The target is RNA polymerase subunit sigma from Planctomycetota.

Target sequence: MADELIVRLVLRAQAGDRAAFNELAVEFRPMVMGTIQRRIRNTSEAEEVSQDVFLRAFRKLFQLQQPETFPSWLQQIADRLALNRIQRQPRERMIDGDCLESVDQPTEQPLTQLLREEEAEQLHECLKLLPELDRSTLWAFYFEGCSLLEMAEQFDRPVGTIKRRLHTARGRLRDVINGLQPA

Starting minibinder: MTIESFVMAFLDAMLRSLPRSGESSERAEERARARFLYLVAAFGIDDESADRLWRRFERRLRRRR

Co-folded model of the target and the binder:
Amino acid sequence: MADELIVRLVLRAQAGDRAAFNELAVEFRPMVMGTIQRRIRNTSEAEEVSQDVFLRAFRKLFQLQQPETFPSWLQQIADRLALNRIQRQPRERMIDGDCLESVDQPTEQPLTQLLREEEAEQLHECLKLLPELDRSTLWAFYFEGCSLLEMAEQFDRPVGTIKRRLHTARGRLRDVINGLQPA
Amino acid sequence: MTIESFVMAFLDAMLRSLPRSGESSERAEERARARFLYLVAAFGIDDESADRLWRRFERRLRRRR
């Protein structure tokens, strides 16, 4: 791929053109995989890292000030993520080198846990302000993870009705949240 | 409660129900992402805020693995 075409695609992708970024990803996927596989032999694991590379590159693309450096910039991301993958696993077991029977790992700080519990309570209070049908529809879809077909069976309604109920329920939830925001 | 704060609480509540019995972690994440996009559209959240919220969710999802 010519350098001028790379620069044009990067500039388009920086302006929000997702198709331009997809073209860059197709072109550079072999280079990214090759970079990763110098450190990670497992192909499946290398593919996972490669997916992370392109997701991170997409999110950070607006930070790239010199579009012509995109290939080396991308390669640097790939190498860093591959190295982090390798280093993260060994370091989790280093505290008791001779015996790794147990390490008490702090799950959450008490303050952080209390804030999350308060946020969860506020979420439930918002859901309580919805009509029961809206609340139960959202609950099945988002918190039970039901498919539209499963919901159609559960609520004894066609899939089209379930889709409409979800659309309405999300809109009413938005209205509840907007009504609670400070003036 | 701001819209962003509410969406994070909503995502955290969704995280506690993942994965469904018999569902792979990859399928659970794909389902969560697709359903998140419906919420973003309904709430009128701009792309930058949506990306920020999803990255925070992904970090929490990865910490559970």

Every structure and every effect on binding described here comes from computation rather than experiment.

## Variant 1: R35I

The starting design is our first reference. Its R35, in helix 2, rests against target F141 and Y142 and hydrogen-bonds to the backbone of F141, G145 and C146. Against the reference, R35I is predicted to give a much poorer binder.

No reliable pose emerges. Isoleucine cannot donate side-chain hydrogen bonds, so the substitution probably removes an anchor to the target's backbone.

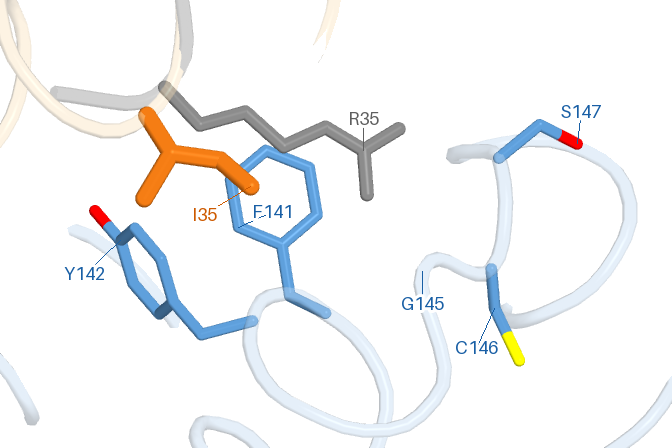
R35I laid onto the reference pose, with the old side chain in gray, the new one in orange, and target F141, Y142, G145, C146 and S147 in blue. Only one of the repeated predictions is pictured each time, with dashes for its possible hydrogen bonds; the discussion ignores those that don't recur across predictions.

## Variant 2: R55K

R55, in the binder's helix 3, has no lasting contact with the target. In predicted binding, R55K is about on par with the reference.

The pose moves, but lysine finds no partner either. Keeping the charge away from the interface seems to matter little, and the reference stays.

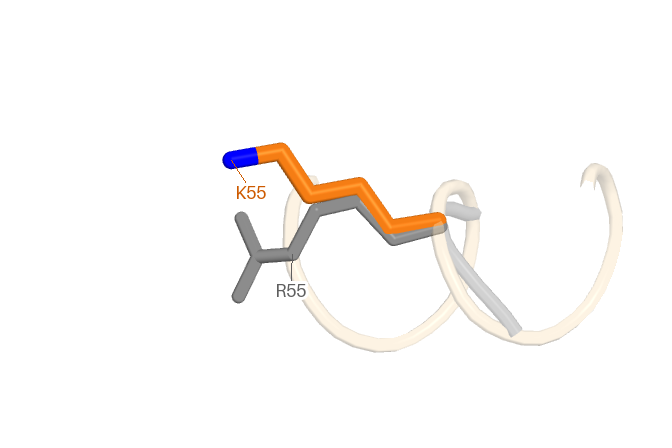
R55K, with the old binder laid onto the new pose and no target residue near enough to draw.

## Variant 3: A9K/L39W

Binder A9, in helix 1, sits against target E119 and L123, while L39, in helix 2, only grazes target Y142 and R170. Following A9K/L39W, the modelled complex is far less stable.

The binder cannot be placed with confidence. Both side chains grow, so crowding is plausible, though neither can be blamed alone.

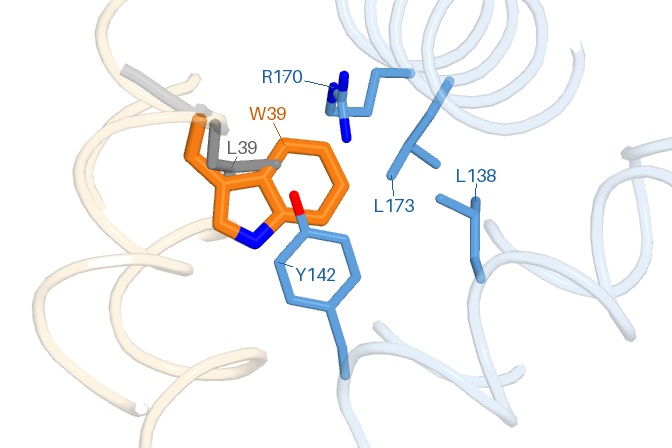
L39W on the reference pose, with target L138, Y142, R170 and L173.

## Variant 4: F6Y/L39N

F6, in the binder's helix 1, meets a hydrophobic patch of target L123, C126, L173 and I177. Binder L39 lightly brushes target Y142 and R170. F6Y/L39N is predicted to leave a much poorer binder than the reference.

The pose is uncertain. Both substitutions add polar groups, which may be costly to bury without hydrogen-bond partners.

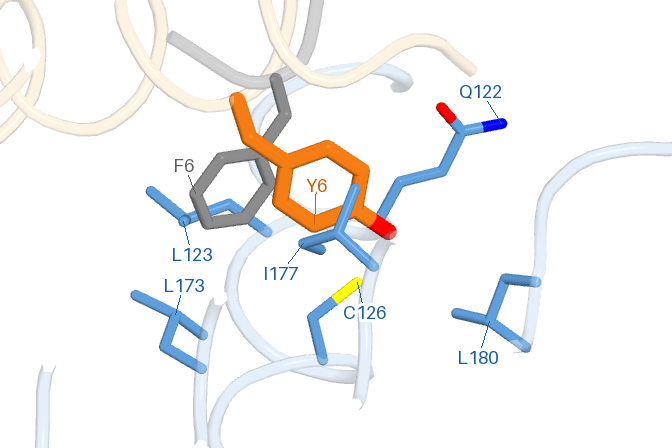
F6Y on the reference pose, among target Q122, L123, C126, L173, I177 and L180.

## Variant 5: A9G

This substitution removes the methyl group that binder A9 sets against target E119 and L123. For binding the target, A9G is expected to be inferior to the reference.

There is no dependable pose to inspect. Glycine offers less packing surface and tends to loosen helices, and either could explain the loss.

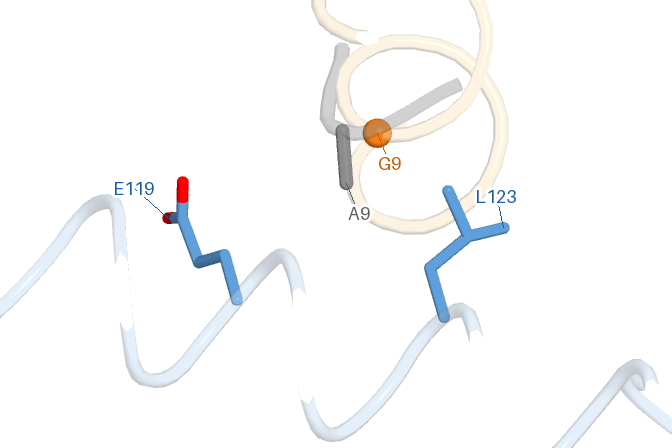
A9G on the reference pose, beside target E119 and L123.

## Variant 6: M1E/F6Y

The binder's N-terminal M1 leans on target Q122, and its F6 covers target L123, C126, L173 and I177. With M1E/F6Y, the complex is computed to be less stable.

No clear binding mode appears. Added polarity near a hydrophobic patch may be responsible, but although both variants containing F6Y lose ground, neither isolates it.

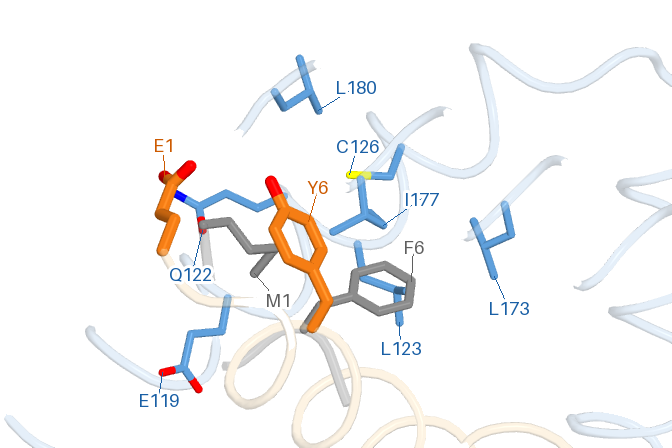
M1E/F6Y on the reference pose, with target E119, Q122, L123, C126, L173, I177 and L180.

## Variant 7: M1Y

Here binder M1, the loop residue touching target Q122, changes alone. Compared with the reference, M1Y is predicted to make a poorer binder.

Its placement is unresolved. Flexible, nonpolar methionine may settle onto this surface more easily than a rigid ring with a polar tip.

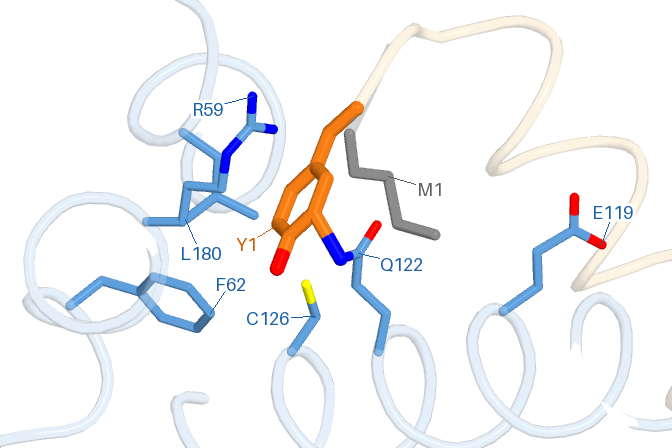
M1Y, with target R59, F62, E119, Q122, C126 and L180.

## Variant 8: R65Q

R65 is the binder's C-terminal residue and makes no consistent target contact. In modelled binding, R65Q is superior to the reference.

Q65 has no steady partner either, but the pose shifts: binder L39 now packs against target R170, and binder R35 loses its hydrogen bond to target G145. These contacts do not readily explain the gain. R65Q is carried forward in the new reference.

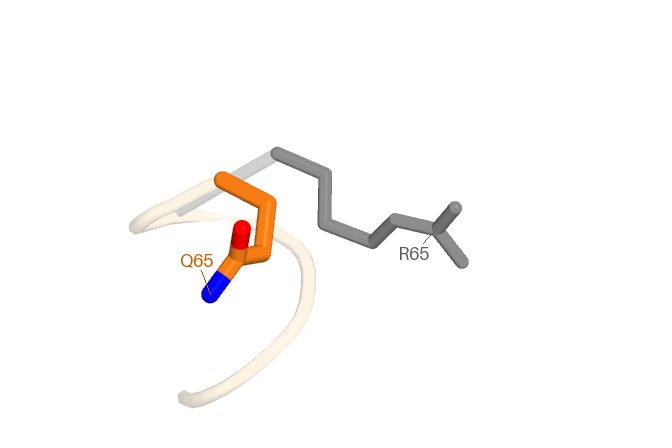
R65Q, with the old binder laid onto the new pose and no target residue within drawing range.

## Variant 9: F10M/R16E

In the binder's helix 1, F10 nestles among target L123, Y142, F143 and L173, and R16 lies against target F62 and Q63. Following F10M/R16E, the predicted complex is less stable.

M10 keeps those neighbors except L173, while E16 forms salt bridges with target R56 and R59. As the pose shifts, binder S17 reaches target E144 and binder M14 leaves target F143. Lost hydrophobic packing may outweigh the new charge pairs, though the two effects cannot be separated.

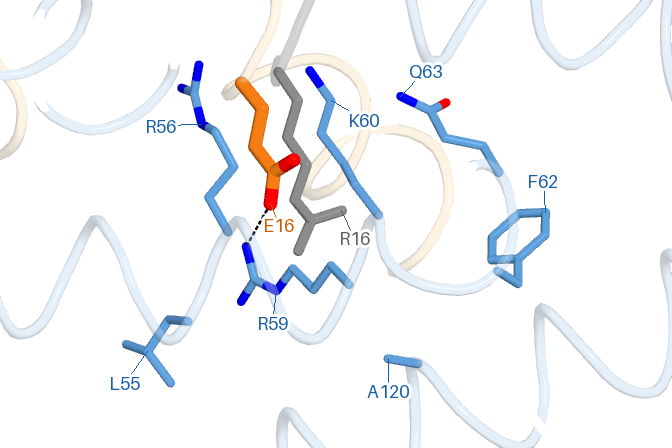
R16E, with target L55, R56, R59, K60, F62, Q63 and A120.

## Variant 10: F43T

F43, in the binder's helix 2, spans target L173, R174 and I177. Against the reference, F43T is predicted to give a far weaker binder.

T43 reaches only I177. In the shifted pose, binder L39 leaves target R170, and binder R35 trades a hydrogen bond with target Y142 for one with G145. Threonine is probably too small and polar to replace the ring.

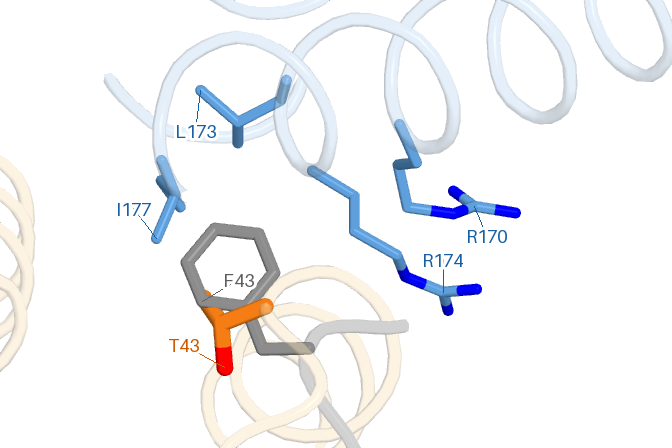
F43T beside target R170, L173, R174 and I177.

## Variant 11: R35F

In the current reference, binder R35 hydrogen-bonds to the backbone of target F141 and C146 and lies along F141 and Y142. In computed binding, R35F is greatly inferior to the reference.

No convincing pose is found. With isoleucine and phenylalanine both faring badly, hydrophobic bulk seems no substitute for arginine's charged, hydrogen-bonding tip.

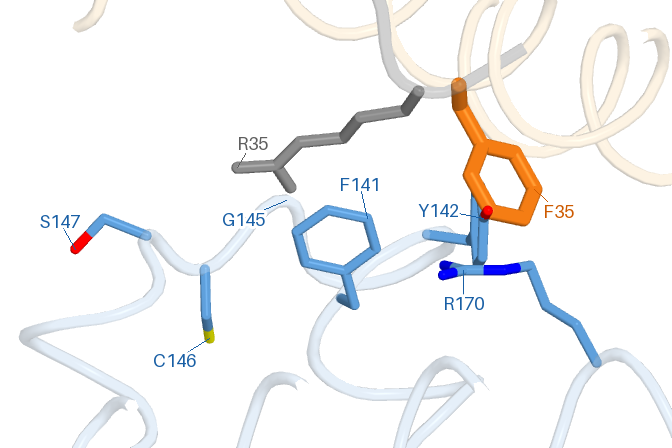
R35F on the reference pose, with target F141, Y142, G145, C146, S147 and R170.

## Variant 12: R31I

Binder R31, one turn before R35 in helix 2, only skims target G145. After R31I, the complex is expected to be much less stable.

The pose becomes uncertain, and so slight a contact does not explain so large a loss. Branched isoleucine may suit the helix less well, or the lost charge may matter.

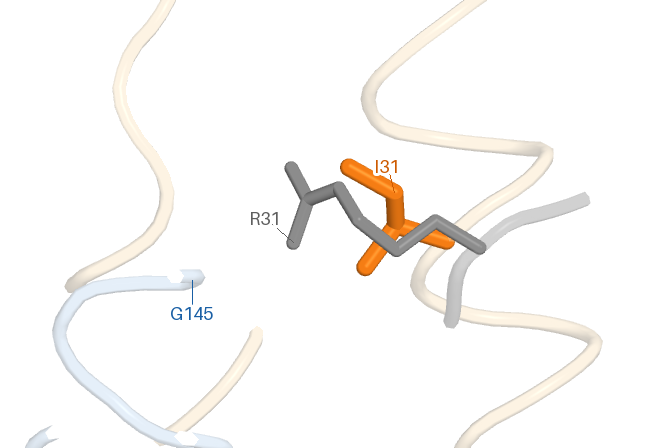
R31I on the reference pose, near target G145.

## Variant 13: A42D

A42, in the binder's helix 2, touches target R170 and hydrogen-bonds through its backbone to target R174. A42D is predicted to leave a poorer binder than the reference.

D42 keeps both contacts and adds a salt bridge to R170. However, the pose shifts, binder R35 loses its backbone hydrogen bond to target Y142, and binder L39 comes off R170. The salt bridge probably does not repay the cost of fitting a charged group into a snug site.

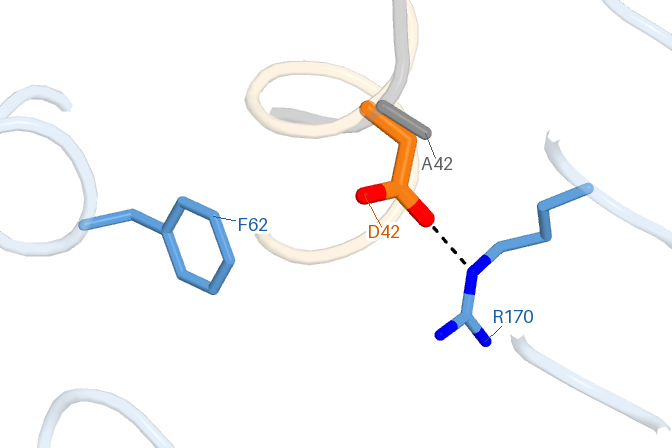
A42D with target F62 and R170, the old binder laid onto the new pose.

## Variant 14: M14N

M14, in the binder's helix 1, lies against the target's aromatic Y142 and F143. For target binding, M14N is predicted to be far inferior to the reference.

The binder has no well-defined placement. Short, polar asparagine is likely a poor match for rings that methionine can drape across.

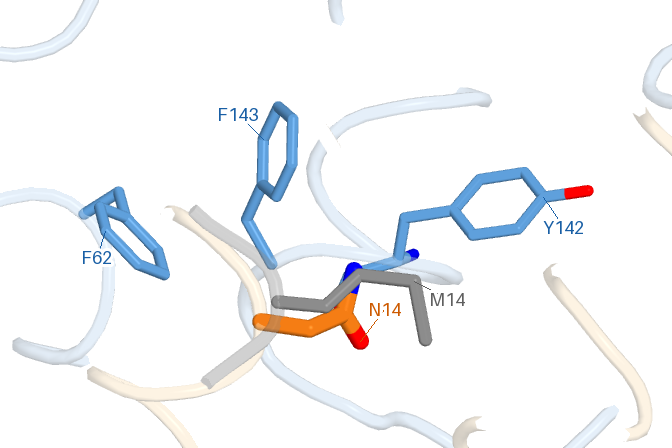
M14N on the reference pose, with target F62, Y142 and F143.

## Variant 15: A9R

In the current reference, binder A9 rests on target E119. Following A9R, the modelled complex is far less stable.

R9 still touches E119 and hydrogen-bonds to target Q122, but the binder shifts. Its M1 leaves Q122, its L39 leaves target R170, and its R35 loses the backbone hydrogen bond to target Y142. Together with the glycine and lysine variants, this suggests a site suited to a small, helix-favoring residue.

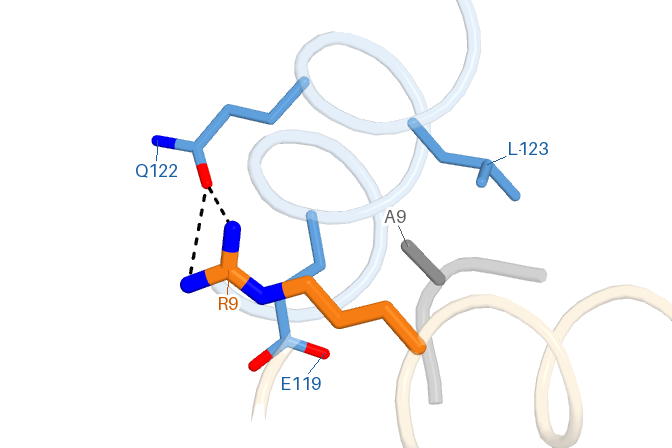
A9R beside target E119, Q122 and L123.

## Variant 16: F6A

This substitution removes the ring that binder F6 presses against target L123, C126, L173 and I177. Against the reference, F6A is predicted to give a better binder.

A6 touches only I177. In the adjusted pose, binder M1 reaches target L123 and binder R60 meets target R116, while binder M14 leaves target F143. The ring may have kept the helix from seating well, a problem tyrosine would share. F6A joins R65Q in the reference.

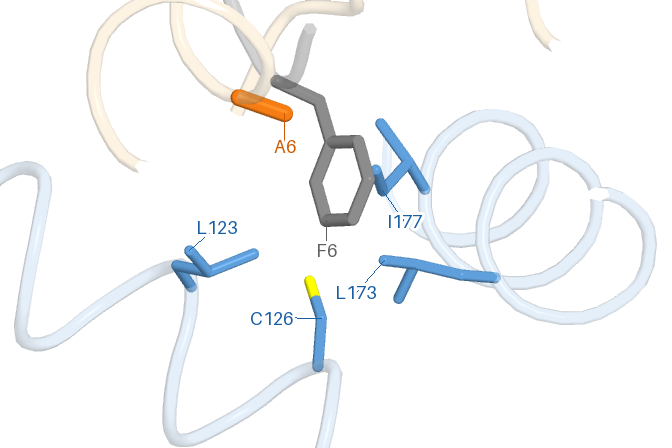
F6A, with target L123, C126, L173 and I177.

## Variant 17: I3P/Y38D

Binder I3, at the start of helix 1, contacts target I177, and binder Y38, in helix 2, lies against target R170. In predicted binding, I3P/Y38D is superior to the reference.

P3 keeps the I177 contact, and D38 stays against R170 while gaining a salt bridge to it. The pose shifts, and binder R35 loses its backbone hydrogen bond to target Y142. The charge pair may help, and proline often suits a helix's first turn, but neither substitution can take sole credit. Both are carried forward.

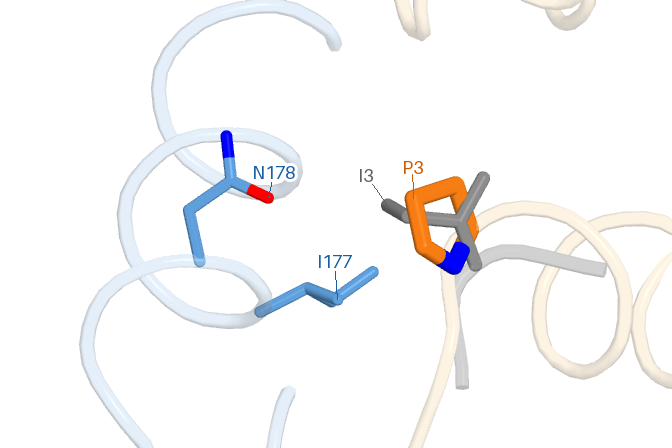
I3P near target I177 and N178, the old binder laid onto the new pose.

## Variant 18: F10M/M14N

Binder F10 sits among target L123, Y142, F143 and L173, with binder M14 touching Y142 one turn along. After F10M/M14N, the complex is computed to be much less stable.

M10 keeps the same neighbors, and N14 touches Y142 and hydrogen-bonds to its backbone. With a shift in pose, binder A6 replaces P3 against target I177. The new hydrogen bonds apparently cannot make up for lost hydrophobic surface. M14N is already costly alone, so the share due to F10M is unclear. The reference stays.

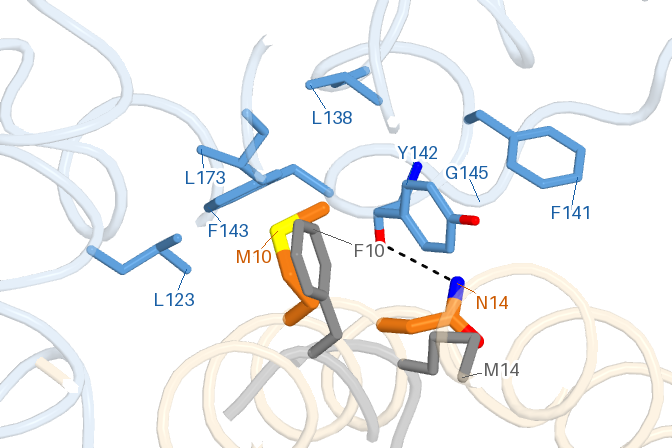
F10M/M14N among target L123, L138, F141, Y142, F143, G145 and L173.

## What this target wants

The best design carries I3P/F6A/Y38D/R65Q. It is predicted to bind far better than the start, with a confidently modelled interface.

Final sequence: MTPESAVMAFLDAMLRSLPRSGESSERAEERARARFLDLVAAFGIDDESADRLWRRFERRLRRRQ

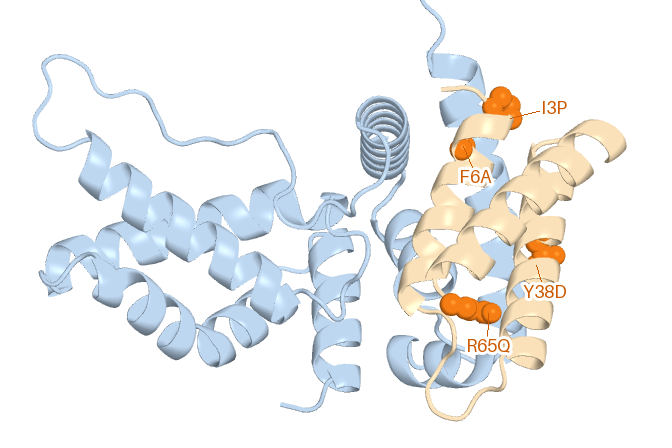
The final complex, with the target in pale blue, the binder in pale orange, and side chains that differ from the start as orange spheres.

The predictions favor a hydrophobic center built from the binder's first two helices: F10 against target L123, Y142, F143 and L173, M14 against target Y142, and F43 across target L173, R174 and I177. Shorter polar residues at 14 and 43 are strongly disfavored. The case for phenylalanine at 10 is less direct, since it only changes alongside another residue.

Around that center, they favor arginine at binder position 35 to grip the backbone of target F141 and C146, and keeping binder R31, for less obvious reasons. Aspartate at binder position 38, facing target R170, is favored in combination with proline at 3.

Small residues matter too: the predictions prefer alanine at binder positions 6, 9 and 42, along with methionine at 1. They argue against hydrophobic replacements at 35, glycine or long charged side chains at 9, and aspartate at 42, where even a new salt bridge comes with weaker predicted binding.